# Reading a nanobody interface on lysophospholipase-like protein 1

The target is lysophospholipase-like protein 1, a member of the α/β-hydrolase family.

Target sequence: MAAVPSAVHLPRCVVSPTGRHSASLIFLHGSGHSGQGQREWIKHVLNQDLTFQHIKIIYPTAPSRPYTPLKGGLSNVWFDRFKISMDCPEHLESIDSMCQVLSGLIDEEVKTGIQKSRILIGGFSMGGCMAMHLAYRSHPDVAGVFVLSGFLNKASVVYQDLQQGGRMLPELFQCHGSADNLVLHAWGKETNSKLKSLGVSTTFHSLPNLNHELNKTELEKLKSWILTRLPGETDGQSE

Starting nanobody (VHH): EVQLVESGGGVVQPGGSLRLSCVASRIIFRTFQFAWYRQTPGNQRDWLATINFNDITSYADSVKGRFTVSRDNAKNTVYLQMNSLRPEDTALYYCRDSFLGYWGQGTLVTVSS

Modelled complex:
Amino acid sequence: MAAVPSAVHLPRCVVSPTGRHSASLIFLHGSGHSGQGQREWIKHVLNQDLTFQHIKIIYPTAPSRPYTPLKGGLSNVWFDRFKISMDCPEHLESIDSMCQVLSGLIDEEVKTGIQKSRILIGGFSMGGCMAMHLAYRSHPDVAGVFVLSGFLNKASVVYQDLQQGGRMLPELFQCHGSADNLVLHAWGKETNSKLKSLGVSTTFHSLPNLNHELNKTELEKLKSWILTRLPGETDGQSE
Amino acid sequence: EVQLVESGGGVVQPGGSLRLSCVASRIIFRTFQFAWYRQTPGNQRDWLATINFNDITSYADSVKGRFTVSRDNAKNTVYLQMNSLRPEDTALYYCRDSFLGYWGQGTLVTVSS
Repeated sequence: MAAVPSAVHLPRCVVSPTGRHSASLIFLHGSGHSGQGQREWIKHVLNQDLTFQHIKIIYPTAPSRPYTPLKGGLSNVWFDRFKISMDCPEHLESIDSMCQVLSGLIDEEVKTGIQKSRILIGGFSMGGCMAMHLAYRSHPDVAGVFVLSGFLNKASVVYQDLQQGGRMLPELFQCHGSADNLVLHAWGKETNSKLKSLGVSTTFHSLPNLNHELNKTELEKLKSWILTRLPGETDGQSE
Repeated sequence: EVQLVESGGGVVQPGGSLRLSCVASRIIFRTFQFAWYRQTPGNQRDWLATINFNDITSYADSVKGRFTVSRDNAKNTVYLQMNSLRPEDTALYYCRDSFLGYWGQGTLVTVSS
């Protein structure tokens, strides 16, 4: 099953580790953006790339496809949706198709010698949603999941899959701006609460007065969390 | 937050041309995708054109060949060149950042003799 999705090779932008590669992080952009755009946005906010001694960071670009909220206009999206709202069904066919494609990217990293327990998956907005589907439904053995300004629909199949229980689930790091008027803060909060009730170990950082955007505080918190989930092989926790 | 301001609308005869501008602020403009929409009274906004960060463009069938979207990253500006205008192109025209989803205020285009 995973062999077929690896034939679809998404373009990607990569930030190499400064030392020996022993872990990887996949960072999924929001709707209408790109891997290069996500990297450049982070670089602008931090005044340098998000970079680590031992972690390769992969910024794939979603395929350009018709997007229903744009009335069929082409956009770089991981999946289609009927509208930007918690209160509608998911477009499961496109989500599942993209889960297969992104599983191919994970398989590539594993083939280079990186264990899944040393891979983080996460993203901004739609990318955060995609990351939750990918991790909780297809790759529960990843090191963790991060979601920046993202949400799951109330009827998401992620919740249905997690209700089956009896397995370890990747930890969730989640941030959301309190002033976000595009993806409401309440949507992110509800997503975090539901995942917690289903057994996910979660953190939720409410960022004061932040809109649907990234800021330095958020990215510094994310960087710290990444290091707790993907420590260096020589115990980088000795600080 | 993103701010988008459209301009360049006006009254034009059928067959004429207009160029709309959309100036964006408070963003890293070069990383954003933008789109143009239009709206007639009582209807939803209709997508017309999109331009991504690499200048790749797409168009709705109703305007393909007549409208051209472009961008100037140095000026933080997106353009919509409208040629061979028809009375059915009369509408309020909006730009939108397709990444974060912010809208401009709109600029009116009227095509009539």

The site on the target includes a loop from Ser31 to Ser34 and a helix carrying Gly37, Glu40, Trp41 and His44. It extends to a strand from Gly73 to Asn76 and to loops bearing Leu182, Asn211, His212 and Glu213. Numbering runs sequentially along each chain and follows no antibody scheme.

All structures here come from a model, and every effect on binding is computed from them rather than measured. Each trial makes one swap in the incumbent, the best design so far.

## Across the three binding loops

Trial 1, Arg30Ala in the binder's CDR1, is predicted to be harmful. It replaces a long, positive side chain with a methyl group. Neither the starting design nor the variant can be placed reliably on the target, so contacts cannot explain the loss.

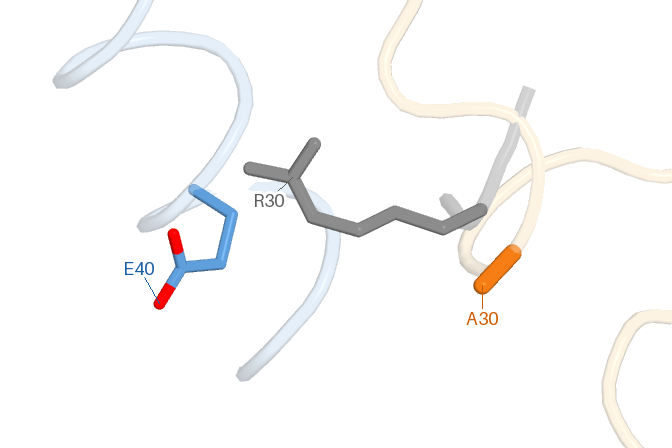
Arg30Ala beside target Glu40, with the old side chain in gray, the new one in orange and the target in blue. These views use one predicted model apiece and draw its polar contacts as dashes; some don't hold up in repeat predictions, and the text doesn't count them.

With Tyr102Val in CDR3, trial 2, predicted affinity falls. An aromatic ring and its hydroxyl are removed, but again there is no dependable pose to interpret.

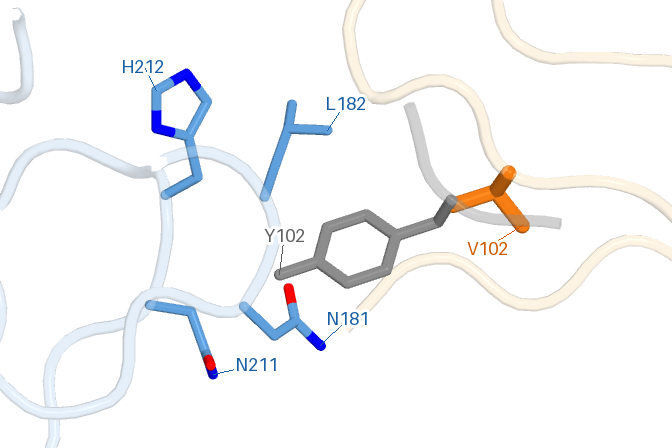
Tyr102Val with target Asn181, Leu182, Asn211 and His212.

Trial 3 makes Phe53Gln in CDR2, and predicted binding is essentially unchanged. The glutamine brushes target Gly32, His33, Ser34 and Asn76, whereas the phenylalanine has no settled position. These light contacts bring no clear gain, and the starting design remains the incumbent.

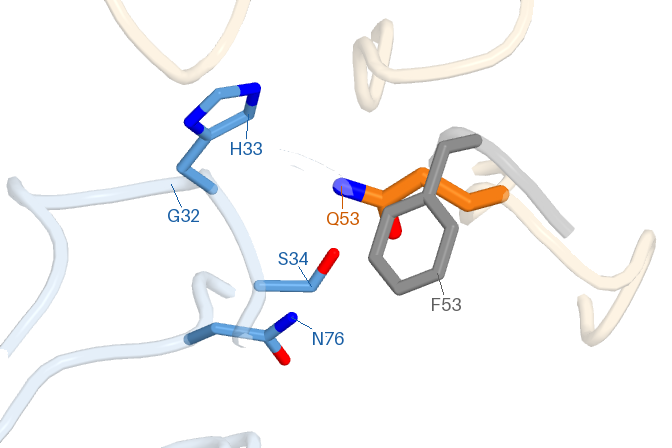
Phe53Gln with target Gly32, His33, Ser34 and Asn76.

## CDR1 and the target helix

In trial 4, Ile28Leu, predicted affinity rises sharply. An uncertain placement gives way to one in which the leucine rests against target Trp41 and His44. The two side chains are isomers, but leucine branches one carbon farther from the backbone, so the gain probably reflects a better fit of shape against these rings. Leu28 is carried forward.

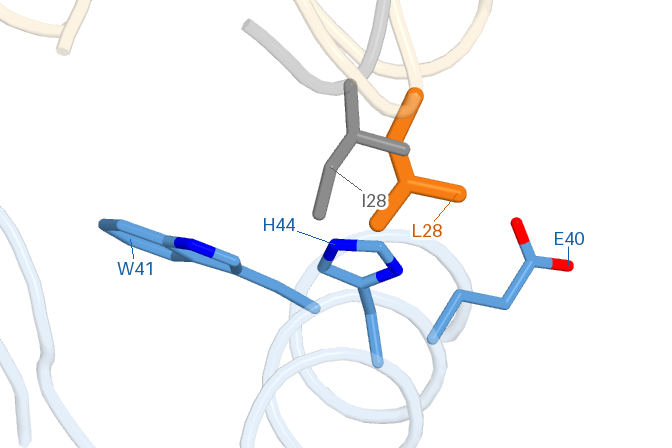
Ile28Leu with target Glu40, Trp41 and His44.

Arg30Pro, trial 5, makes predicted binding much weaker. In the incumbent, Arg30 forms a salt bridge with target Glu40; with proline, the binder has no reliable pose. Both alanine and proline remove the charge and both do worse, which suggests that the charge matters. Proline may also distort the loop by restricting its backbone.

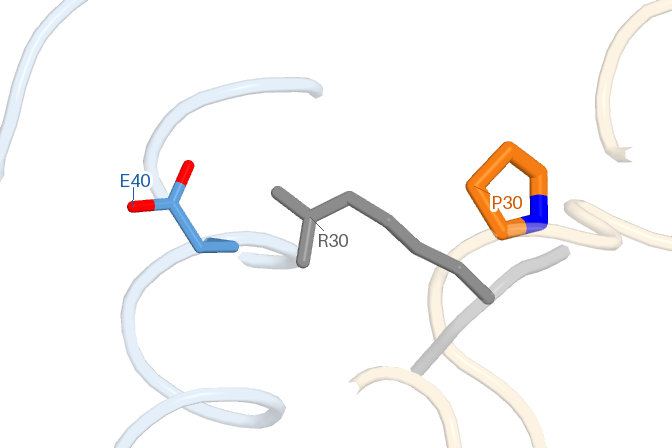
Arg30Pro with target Glu40.

## Nonpolar and aromatic contacts around the site

Trial 6 is Leu100Val in CDR3, and predicted affinity falls. Leucine lies against target His212, while valine only grazes target Leu182. The shorter side chain probably cannot reach far enough to keep the histidine contact.

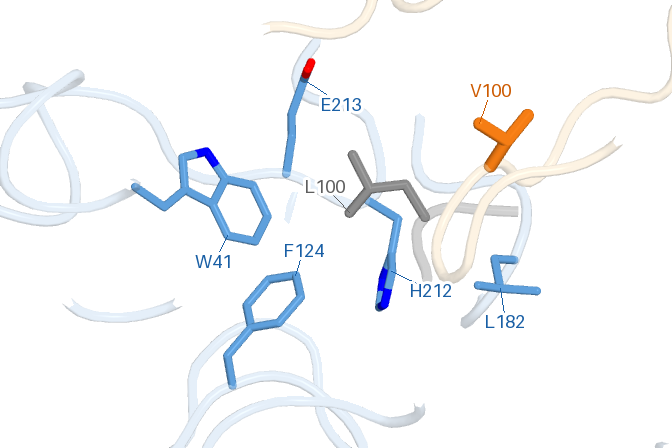
Leu100Val with target Trp41, Phe124, Leu182, His212 and Glu213.

The CDR1 swap Ile27Thr, trial 7, is predicted to be harmful. Both residues pack against target His44. The variant even gains contacts: binder Arg96 hydrogen-bonds to the backbone of target Pro69, binder Leu100 meets target Leu182, and binder Tyr102 hydrogen-bonds to target Asn181. The contacts therefore do not explain the result, though the smaller, more polar threonine may cover His44 less well.

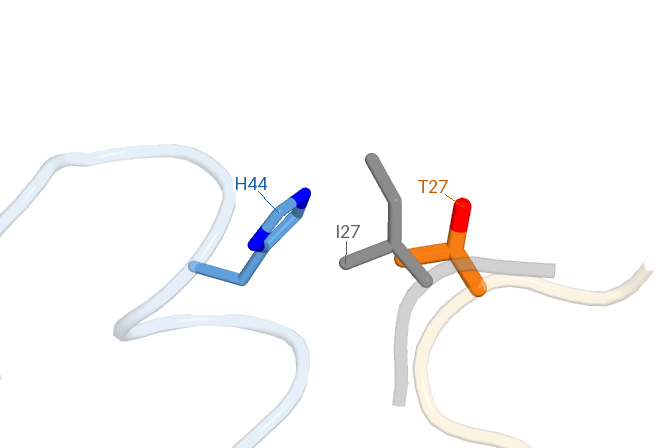
Ile27Thr with target His44.

Predicted binding is far weaker after Phe53Ile in trial 8. The incumbent's phenylalanine sits against target His33, Ser34 and Asn76, and with isoleucine the placement becomes uncertain. Hydrophobicity alone seems insufficient here. Since glutamine is tolerated, albeit in the starting design, the trouble may lie in isoleucine's short, β-branched shape as much as in the missing ring.

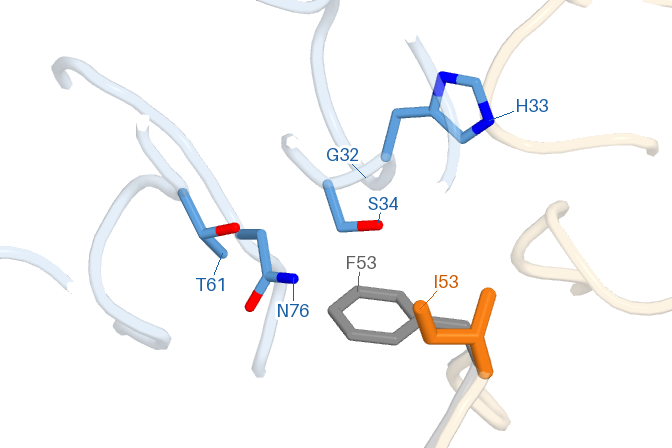
Phe53Ile with target Gly32, His33, Ser34, Thr61 and Asn76.

## CDR3 and the target's His212 loop

Trial 9, Tyr102His, gives weaker predicted binding. Tyrosine only skims target Asn211, and histidine keeps no consistent contact at all. The longer tyrosine may be useful because it can reach this loop.

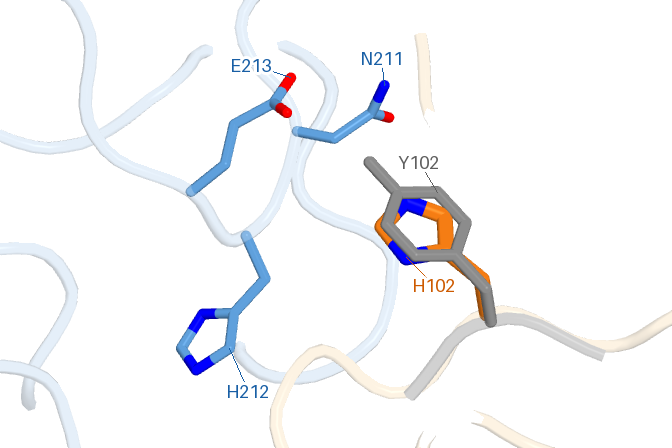
Tyr102His with target Asn211, His212 and Glu213.

Leu100Asn, trial 10, is predicted to be helpful. Leucine's packing against target His212 is replaced by a hydrogen bond to that residue's backbone, and binder Tyr102 gains a hydrogen bond to target Glu213. Asparagine has about the reach of leucine, which valine lacks, and its amide plausibly suits the polar groups along this loop. Asn100 joins Leu28 in the incumbent.

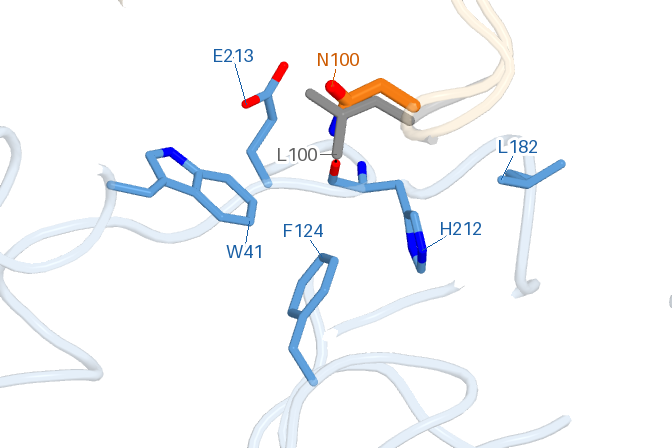
Leu100Asn with target Trp41, Phe124, Leu182, His212 and Glu213.

## Around target His33

In trial 11, Phe32Tyr in CDR1, predicted affinity falls. Either ring lies against target His33, but the hydrogen bond from binder Tyr102 to target Glu213 disappears. Accommodating the added hydroxyl may shift the binder enough to disturb a contact made by another loop.

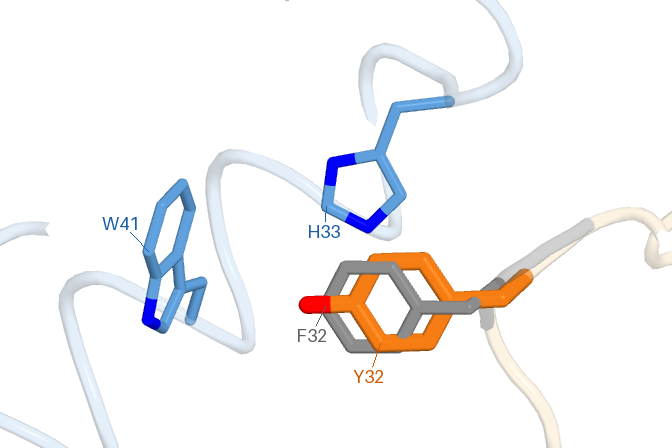
Phe32Tyr with target His33 and Trp41.

Trial 12 makes the neighbouring swap Thr31Arg, which is predicted to be very harmful. Threonine hydrogen-bonds to target His33 and nestles against target Gly37, whereas the arginine variant has no trustworthy pose. Packing against a glycine means coming close to the target's backbone, which probably leaves little room for arginine.

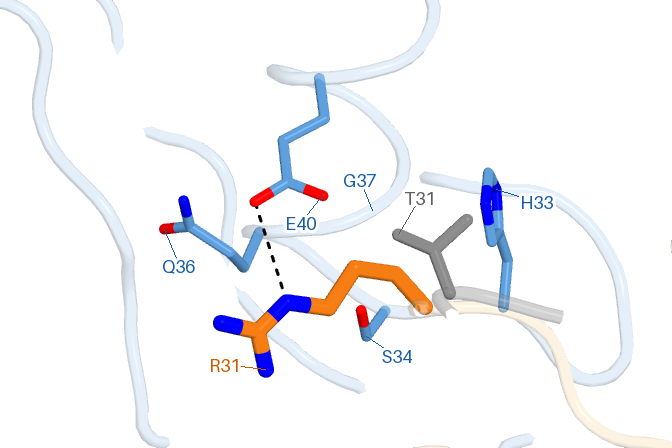
Thr31Arg with target His33, Ser34, Gln36, Gly37 and Glu40.

With Thr31Leu, trial 13, predicted affinity falls steeply. Leucine hydrogen-bonds to target His33 through its own backbone and leans on target Glu40 and Trp41 instead of Gly37. Binder Leu28 loses its contact with Glu40, and binder Gln33 and Asn52 lose their hydrogen bonds to target Ser75 and Asn76, respectively. Together with the arginine result, this suggests that bulk at position 31 unsettles the wider interface.

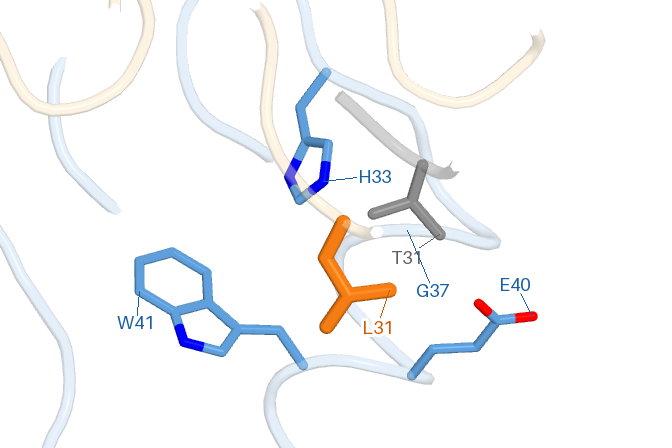
Thr31Leu with target His33, Gly37, Glu40 and Trp41.

Phe99Val in CDR3, trial 14, makes predicted binding much stronger. Phenylalanine contacts target Gly30, His33, Trp41 and Phe124, while valine sits against target Gly32 and His33. Giving up aromatic packing does not itself explain a gain. One possibility is that the ring crowds this recess and the compact valine lets the binder seat more comfortably. The swap is kept.

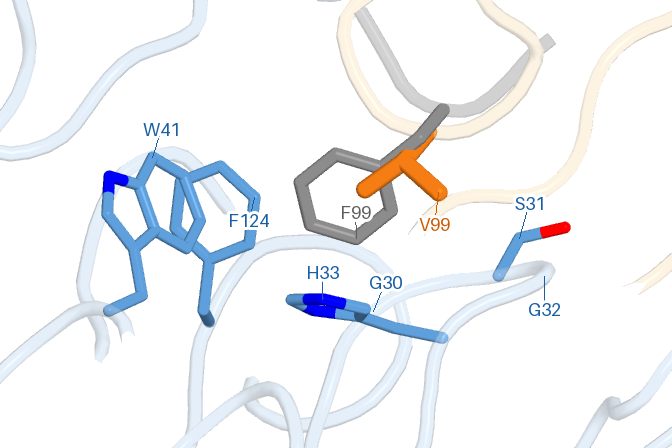
Phe99Val with target Gly30, Ser31, Gly32, His33, Trp41 and Phe124.

## The whole interface

The best design overall is Ile28Leu/Phe99Val/Leu100Asn, with a confidently modelled interface and much stronger predicted binding than the start.

Final sequence: EVQLVESGGGVVQPGGSLRLSCVASRILFRTFQFAWYRQTPGNQRDWLATINFNDITSYADSVKGRFTVSRDNAKNTVYLQMNSLRPEDTALYYCRDSVNGYWGQGTLVTVSS

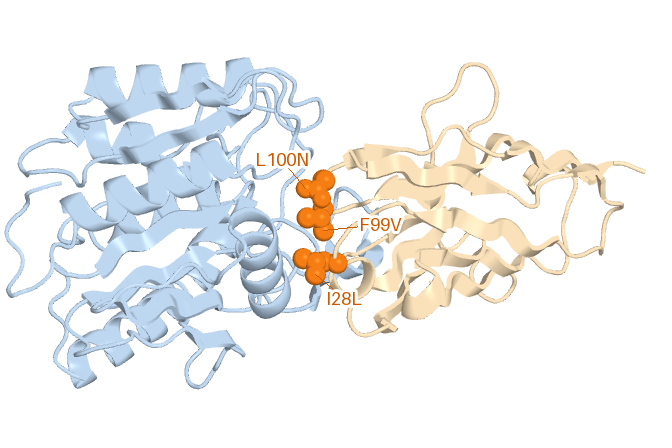
The final complex, with the target in pale blue, the binder in pale orange and the side chains changed by Ile28Leu/Phe99Val/Leu100Asn as orange spheres.

Along the target helix, the predictions favor nonpolar side chains beside a positive charge: binder Ile27 on target His44, Leu28 now on target Glu40 and Trp41, and Arg30 paired with Glu40. Around target His33, they favor the binder's small, hydrogen-bonding Thr31, its compact Val99 and the rings of Phe32 and Phe53.

At the target's His212 loop, the predicted preference is polar. Binder Asn100 bonds to the backbone, while Tyr102 and Arg26 engage target Glu213. Binder Gln33, Asn52 and Ser58 hydrogen-bond to the target strand, and framework Asp46 and Trp47 meet target Lys71 and Leu70, although no swap tests these five positions or Arg26.

The predictions argue against bulk at binder positions 31 and 99, loss of the charge at 30, a hydroxyl on the ring at 32, threonine at 27, β-branching at 28, 53 or 100, and a shorter side chain at 102. Overall, they favor side chains whose shape and reach match their patch of the target, even when another choice would touch more of it.